Scientist: The target is a PIN domain-containing protein from Alphaproteobacteria: MPCVLDASAVLCLLFSEKGADMVEARLGDASISVVNYTEVLSKLVDRGLDAEEAIRDLSDLDITVLPVGQEVAEEAARLRGLSKEAGLSLGDRFCLALARGLGVPAVTTDRAWKDIAKSAGIKVELVR

The starting design is an 82-residue minibinder: NEIVKEYEDLLRPYGLFRARDASGEEDMERALAEFRAQGGDEASEAVLRIRITVLRLLLKLLQARERREREREREREGRRER

Predicted starting complex, target first:
């Protein structure tokens, strides 16, 4: 089943946190928005990896990196009102907007997304 | 160290690899080729790729942490010399 991964889900796998097995099972059929992809790379660089190495390592995970266009950006903006109280970042809203546009679940470690999912009609899978 | 042991244990069936000396790309290609030569299927190969990637990345993060610790030690020594 196709899905869109949140940055937290990918980092959960990379850092071998609780739920990593669930994320591993979704790879091969998973996409990530370019915004969230940048967040993952940035976190790895913050932790001391060379950027080129981080890019190469992520390329081995078989995750499809998808661009985001104006329509997805507009949907992310529409989610601002629902997501502000829950503290979701701009990147979180891009992930949710992309998943909504593709008609597939968003996969995350953050329980706060479940409430947004109900209100916005977006499927969310919690891996923690 | 547990991460080093996990990486070496994962790769041992596919050849002898040393976690700190090997190129991650060469280790990956060699391990996958050996896995296929042993009759491994495509789905299991994909899982092996993921696990090698995760452990290799964790080793790199450990090395980066060790470099930061050595740098902090040098800074403390420099302050002592002032």
């Amino acid at each position: 089943m196709p899905c869109v991964l949140d940055a937290s889900a990918v980092l959960c796998l990379l850092f071998s946190e609780k739920g990593a097995d669930m994320v591993e099972a979704r790879l091969g059929d998973a996409s990530i928005s370019v915004v969230n992809y940048t967040e993952v790379l940035s976190k790895l660089v913050d932790r001391g990896l060379d950027a080129e190495e981080a890019i190469r390592d992520l390329s081995d995970l078989d995750i499809t990196v998808l661009p985001v266009g104006q329509e997805v950006a507009e949907e992310a903006a529409r989610l601002r009102g629902l997501s502000k109280e829950a503290g979701l970042s701009l990147g979180d809203r891009f992930c949710l907007a992309l998943a909504r546009g593709l008609g597939v679940p968003a996969v995350t470690t953050d329980r706060a997304w479940k409430d947004i999912a109900k209100s916005a009609g977006i499927k969310v899978e919690l891996v923690r | 160290n547990e991460i080093v042991k996990e990486y070496e244990d994962l790769l041992r069936p596919y050849g002898l690899f040393r976690a700190r000396d090997a190129s991650g790309e060469e280790d990956m290609e060699r391990a996958l080729a050996e896995f296929r030569a042993q009759g491994g299927d495509e789905a299991s190969e994909a899982v092996l790729r993921i696990r090698i990637t995760v452990l290799r990345l964790l080793l790199k993060l450990l090395q980066a942490r060790e470099r930061r610790e050595r740098e902090r030690e040098r800074e403390r020594e420099g302050r002592r010399e002032r």

Where do they meet?

Colleague: Mostly along the binder's third helix. It covers a hydrophobic patch formed by the target's Leu13, Leu14, Phe15, Leu44, Leu49 and Leu61, bordered by charged residues including Glu24, Arg47, Arg56, Asp57, Asp60 and Asp62. The complexes we are discussing are computed models, so every binding outcome is a prediction.

Scientist: The binder's Ile50 rests against target Glu24 and Leu27, and its Leu58 against Phe15. Should Ile50Arg with Leu58Gln be avoided?

Colleague: No, the pair boosts predicted binding and becomes the baseline. Arg50 still touches target Leu27, while Gln58 lies against Leu14 and hydrogen-bonds to the Leu13 backbone. That bond may help anchor the helix, but neither mutation can take sole credit.

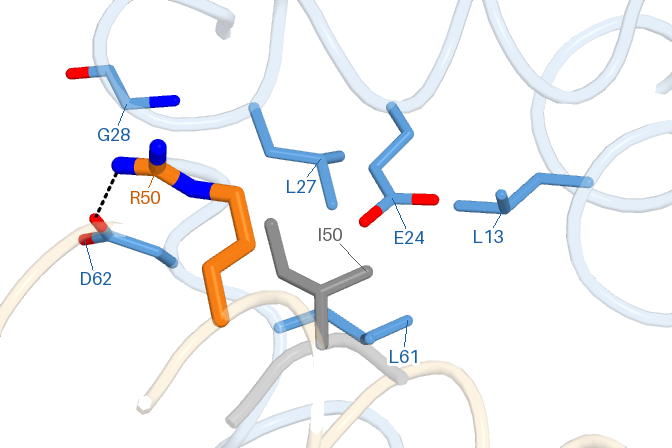
Ile50Arg near target Glu24, Leu27 and Asp62, with the old side chain gray, the new one orange and target residues blue. In every panel, a dashed line is a polar contact in that particular model; only those that persist from model to model count as bonds in the text.

Scientist: Binder Val54 touches target Leu13 and Glu24. I only have budget for variants predicted to improve binding. Does Val54Lys qualify?

Colleague: It doesn't; predicted binding is flat, so the baseline stays. Lys54 keeps both contacts and forms a salt bridge with target Glu24, but binder Arg51 loses its own bridge to that residue. The exchange may simply cancel out.

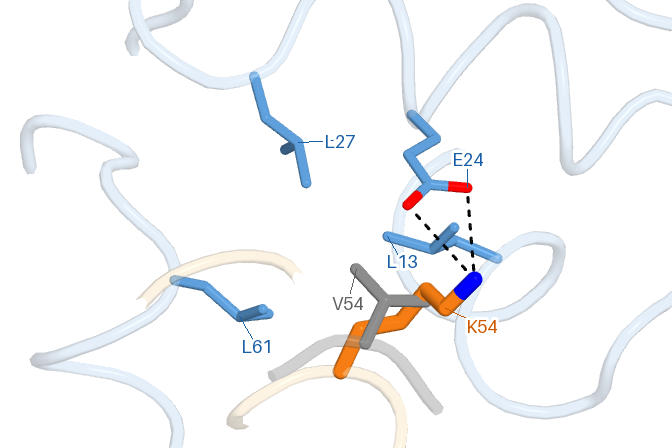
Val54Lys with target Leu13 and Glu24.

Scientist: Binder Ala46 has no steady target contact. Is predicted binding lower or higher after Ala46Arg?

Colleague: Much higher, and this is the new baseline. Arg46 reaches target Asp62, while binder Arg49 gains contact with Asp60 and Arg50 with Leu61. A long, positive side chain probably suits this acidic edge, which alanine is too short to reach.

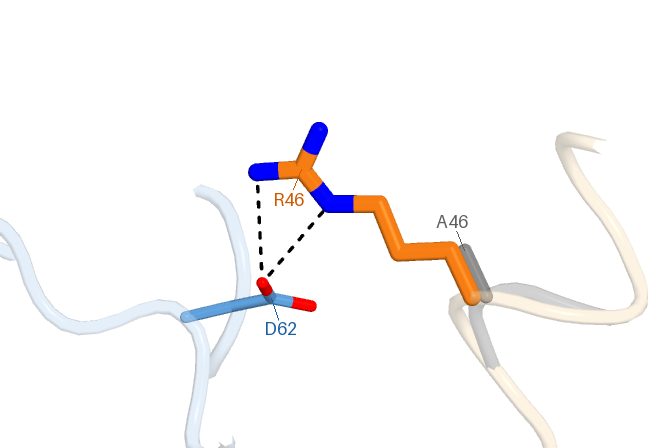
Ala46Arg beside target Asp62, with the old binder laid onto the new pose.

Scientist: Binder Arg49 forms a salt bridge with target Asp60, and Thr53 sits against Asp57, Asp60 and Leu61. Does Arg49Lys with Thr53Ile hurt predicted binding?

Colleague: Yes, badly. Lys49 has no steady contact, Ile53 loses target Asp57, and binder Arg46 leaves Asp62. Lysine's shorter reach or a bulkier hydrophobic group beside the acids could be responsible.

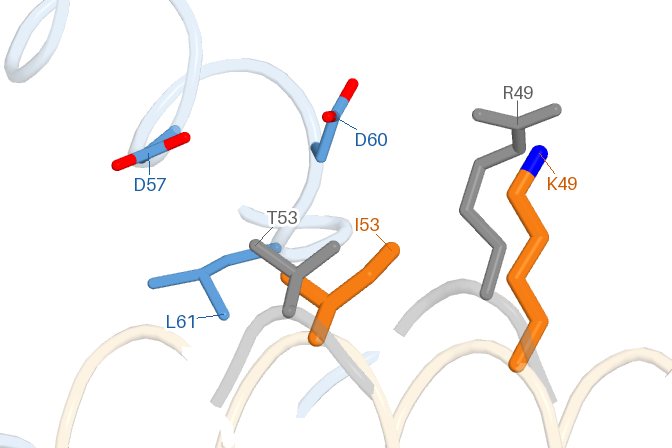
Thr53Ile and Arg49Lys with target Asp57, Asp60 and Leu61.

Scientist: Binder Val4 and Arg30 make no steady target contacts. For Val4Arg with Arg30Glu, which way does predicted binding move?

Colleague: Downward. Neither new residue engages the target. Binder Arg50 loses a hydrogen bond to the target's Leu27 backbone, but the contacts don't explain how these distant mutations cause that.

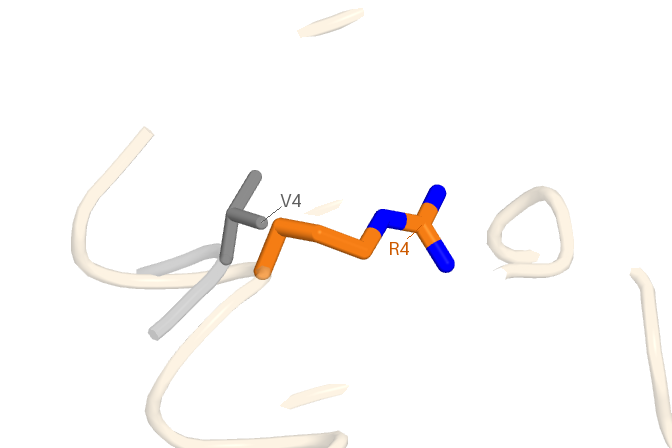
Val4Arg, with no target residue close enough to draw.

Scientist: Binder Asn1 is also off the interface. True or false: with Asn1Ser, the binder is predicted to bind less well than the baseline.

Colleague: True. Ser1 makes no steady contact either, and the same Arg50 hydrogen bond disappears, with no evident reason.

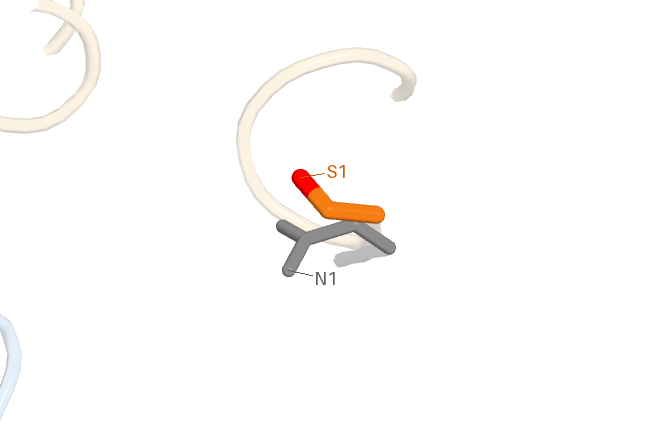
Asn1Ser, with no target residue near enough to show.

Scientist: Binder Gln58 bonds to the target's Leu13 backbone and touches Leu14. Binder Leu61 nestles among target Leu14, Phe15, Leu44 and Leu49. Should Gln58Tyr with Leu61Phe be avoided?

Colleague: Yes, predicted binding drops sharply. Tyr58 meets target Phe15 but gives up the backbone bond, and Phe61 trades Leu14 for Arg47. Both lose Leu14, so the rings may fit this patch poorly.

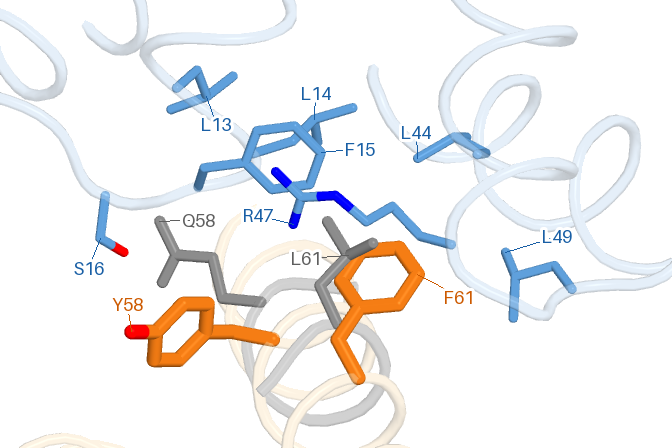
Leu61Phe and Gln58Tyr with target Leu13, Leu14, Phe15 and Arg47.

Scientist: Binder Arg46 touches target Asp62, while Lys60 lies on Leu49 and forms salt bridges with Glu53 and Asp57. Does Arg46Lys with Lys60Ser qualify for my budget?

Colleague: It doesn't; predicted binding goes down. Lys46 makes a salt bridge with target Asp62, but Ser60 keeps only Leu49. Losing the bridges at binder position 60 is a plausible cause, though the pair leaves that unsettled.

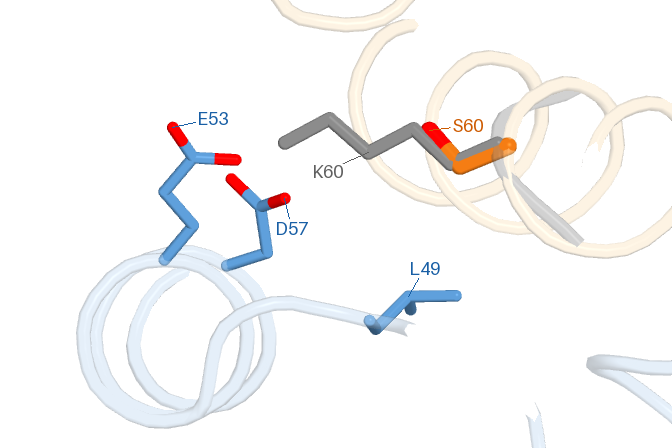
Lys60Ser with target Leu49, Glu53 and Asp57.

Scientist: Binder Glu25, in the second helix, forms a salt bridge with target Arg56. Binder Arg80 has no steady contact. Is predicted binding lower or higher after Glu25Arg with Arg80His?

Colleague: Higher, and both enter the baseline. Arg25 lies against target Arg56 despite their like charges, and bridges to Asp57 and Asp60. Those acids may outweigh the repulsion. His80 makes no steady contact, although its contribution isn't separated out.

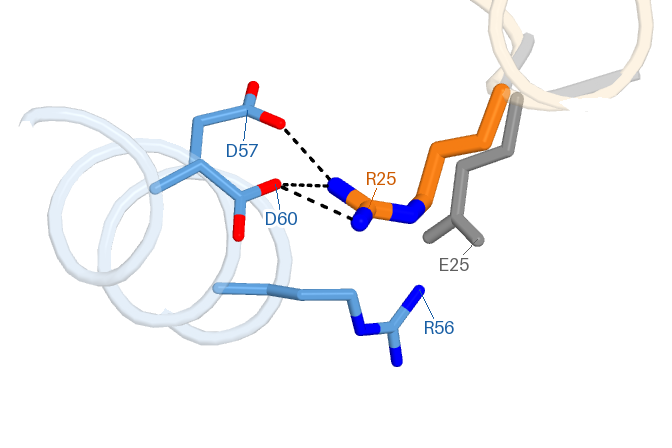
Glu25Arg with target Arg56, Asp57 and Asp60.

Scientist: Binder Leu61 still contacts target Leu14, Phe15, Leu44 and Leu49. Does Leu61Phe alone hurt predicted binding?

Colleague: Yes, it hurts. The ring again swaps target Leu14 for Arg47, and binder Arg68 loses its hydrogen bond to the Arg47 backbone. Both side chains are hydrophobic, so leucine's shape probably fits better.

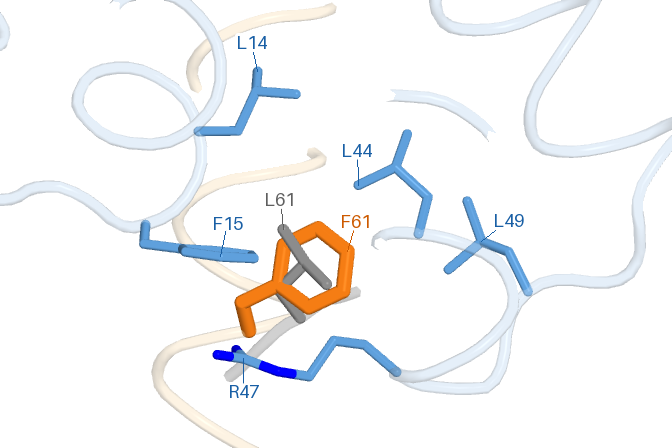
Leu61Phe among target Leu14, Phe15, Leu44, Arg47 and Leu49.

Scientist: Binder Arg56 forms a salt bridge with target Asp57. Binder Gln58 has its Leu13 backbone bond and touches target Leu14 and Ser16. Which way does predicted binding go with Arg56Asn and Gln58Asn?

Colleague: Steeply downward. Asn56 has no steady contact. Asn58 bonds to the backbones of target Leu13 and Leu14 but loses glutamine's packing. Shortening both side chains, and removing a charge, likely costs more than the extra bond returns.

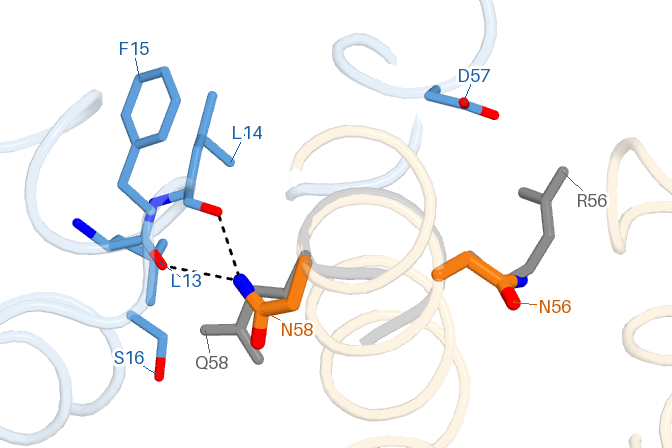
Gln58Asn and Arg56Asn with target Leu13, Leu14, Ser16 and Asp57.

Scientist: Binder Ala19 is in a loop with no steady contact, while Arg68 lies against target Arg47 and bonds to its backbone. True or false: Ala19Pro with Arg68Leu is predicted to bind less well than the baseline.

Colleague: True. Neither new residue engages the target. Leucine removes a like-charge pairing, but its side chain cannot hydrogen-bond, which may matter more. The proline could also disturb the loop.

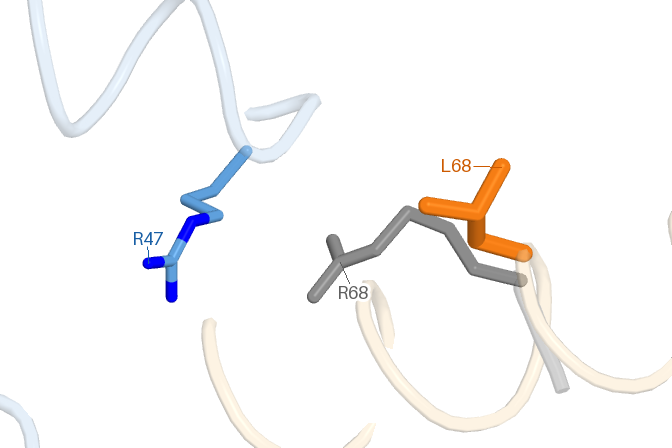
Arg68Leu near target Arg47.

Scientist: Binder Val54 rests on target Leu13 and Glu24, and Ala64 only grazes Arg47 and Leu49. Should Val54Glu with Ala64Arg be avoided?

Colleague: Yes, predicted binding falls heavily, and the model finds no reliable placement for the binder, so I can't describe new contacts. Repulsion is plausible, since Glu54 would face target Glu24 and Arg64 would approach target Arg47.

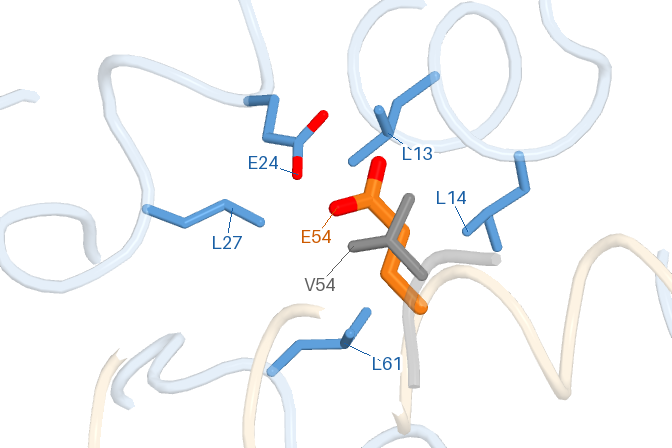
Val54Glu near target Leu13 and Glu24, with the variant laid onto the earlier design's pose.

Scientist: Binder Arg46 and Arg50 both now form salt bridges with target Asp62. Arg50 also touches target Leu27 and Leu61 and bonds to the Leu27 backbone. Does Arg46Asn with Arg50Leu earn a place in my budget?

Colleague: It doesn't; predicted binding is far weaker. Asn46 has no steady contact, and Leu50 keeps only the packing against the two leucines. Leaving target Asp62 without either partner probably contributes.

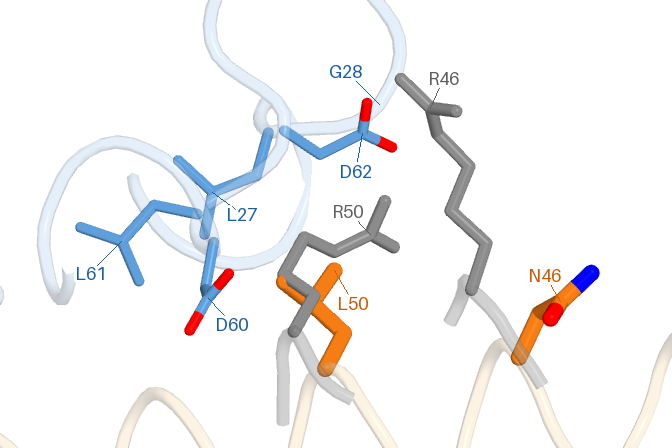
Arg50Leu and Arg46Asn with target Leu27, Leu61 and Asp62.

Scientist: Binder Leu10, in the first helix, and Ala22, in a loop, have no steady target contacts. Is predicted binding lower or higher after Leu10Ala with Ala22Pro?

Colleague: Much lower. Neither new residue engages the target, but binder Arg25 loses its hold on target Arg56 and Asp57. Altered internal packing or loop shape might displace it, though the contacts can't establish that.

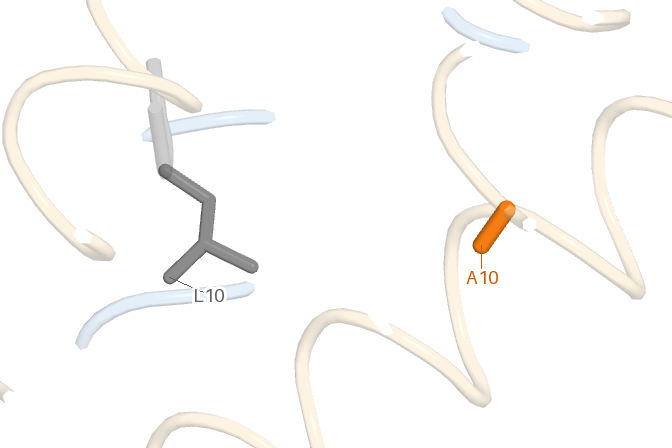
Leu10Ala, with the old binder laid onto the new pose and no target residue close enough to draw.

Scientist: Back to binder Arg50, which holds target Leu27, Leu61 and Asp62. Does Arg50Leu by itself hurt predicted binding?

Colleague: Yes, severely. Leu50 touches both target leucines but loses the backbone bond and the salt bridge. Binder Arg46, Arg49 and Thr53 also lose contacts with the acids. Arginine's polar tip appears to secure this whole edge in a way hydrophobic packing cannot.

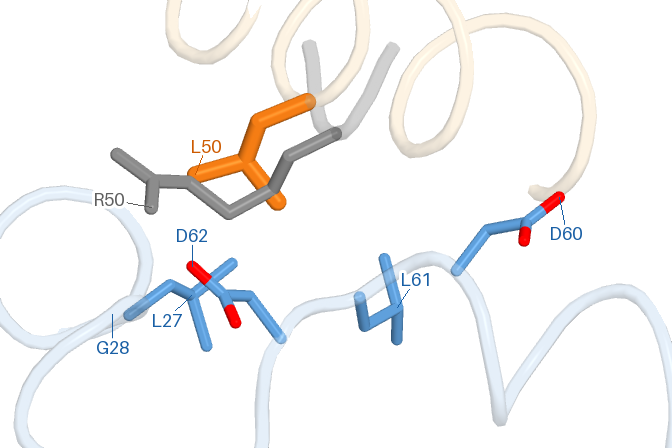
Arg50Leu with target Leu27, Asp60, Leu61 and Asp62.

Scientist: Binder Ala64 only brushes target Arg47 and Leu49. In which direction does Ala64Tyr move predicted binding?

Colleague: There is essentially no change, so the baseline stands. Tyr64 lies against target Arg47 and Gly48 and bonds to the Asp46 backbone, but binder Arg68 loses its backbone bond to Arg47. The gain and loss may offset each other.

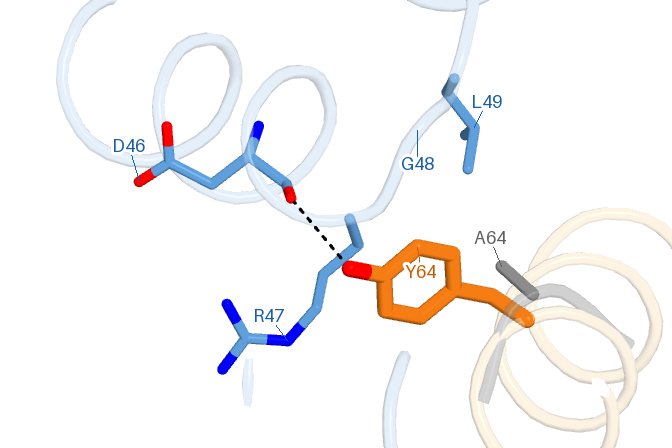
Ala64Tyr with target Asp46, Arg47, Gly48 and Leu49.

Scientist: Binder Arg25 touches target Arg56 and bridges to Asp57 and Asp60. Binder Leu57 sits against target Leu14, Asp57 and Leu61. True or false: Arg25Ser with Leu57Glu is predicted to bind less well than the baseline.

Colleague: True, by a wide margin. Ser25 has no steady contact, while Glu57 loses target Leu61 and places a negative charge beside Asp57 and Leu14. Both the missing bridges and the ill-suited charge could contribute.

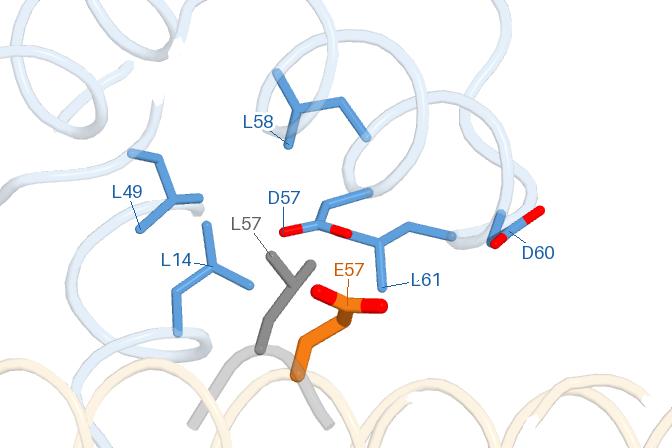
Leu57Glu with target Leu14, Asp57 and Leu61.

Scientist: Binder Arg25 has those same contacts, and Gln58 holds target Leu13, Leu14 and Ser16. Should Arg25His with Gln58Asn be avoided?

Colleague: Yes, predicted binding drops. His25 touches target Arg56 and hydrogen-bonds to Asp57, but both salt bridges go. Asn58 again gains a backbone bond and loses packing. Hydrogen bonds seemingly don't make up for the lost charge and reach.

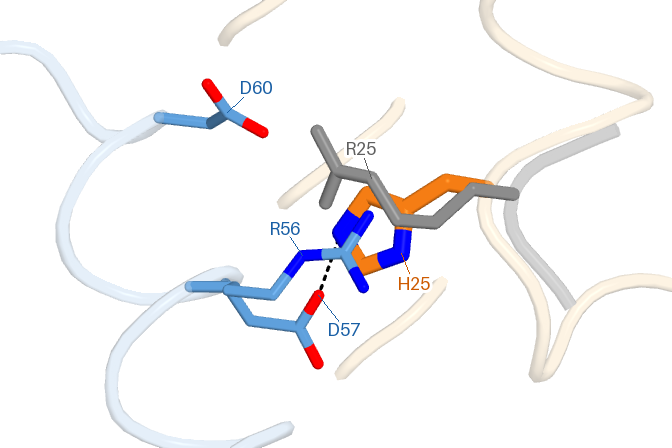
Arg25His with target Arg56, Asp57 and Asp60.

Scientist: Which design comes out best overall?

Colleague: The one carrying Glu25Arg, Ala46Arg, Ile50Arg, Leu58Gln and Arg80His. It has a confidently modeled interface and is predicted to bind far better than the start: NEIVKEYEDLLRPYGLFRARDASGREDMERALAEFRAQGGDEASERVLRRRITVLRLQLKLLQARERREREREREREGRHER

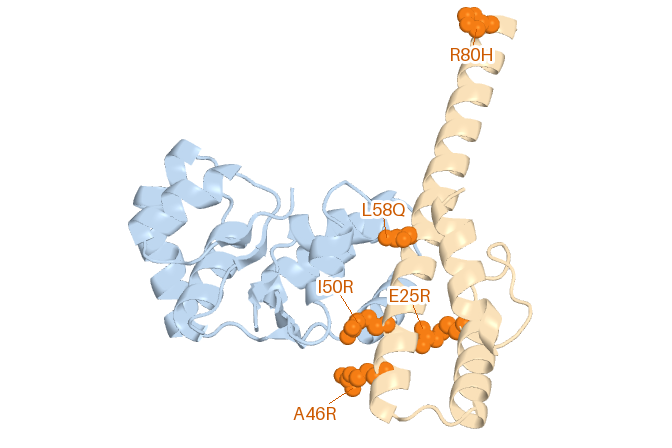
The final complex, with the target pale blue, the binder pale orange and side chains that differ from the start as orange spheres.

Scientist: So what does this target want from a binder?

Colleague: The predictions favor long, positive side chains along its acidic edge. Binder Arg46 and Arg50 meet target Asp62, with Arg50 also bonding to the Leu27 backbone. Binder Arg25, Arg49, Arg56 and Lys60 between them cover target Asp57, Asp60 and Glu53, with the small, polar Thr53 among them. The evidence is most direct at binder positions 46 and 50, which have single mutations behind them.

On the hydrophobic patch, they favor leucine at binder positions 57 and 61, with Gln58 alongside to pack and reach the target's backbone. Binder Arg68 adds a backbone bond at the far end. Lysine at 54 and tyrosine at 64 are tolerated without gain.

They disfavor leucine at binder position 50, phenylalanine at 61, and variants that put acids at 54 or 57 or strip charge from the arginines and lysine facing the target's acids. Even mutations away from the interface can weaken predicted binding, and an added contact may bring nothing if a neighbor loses one.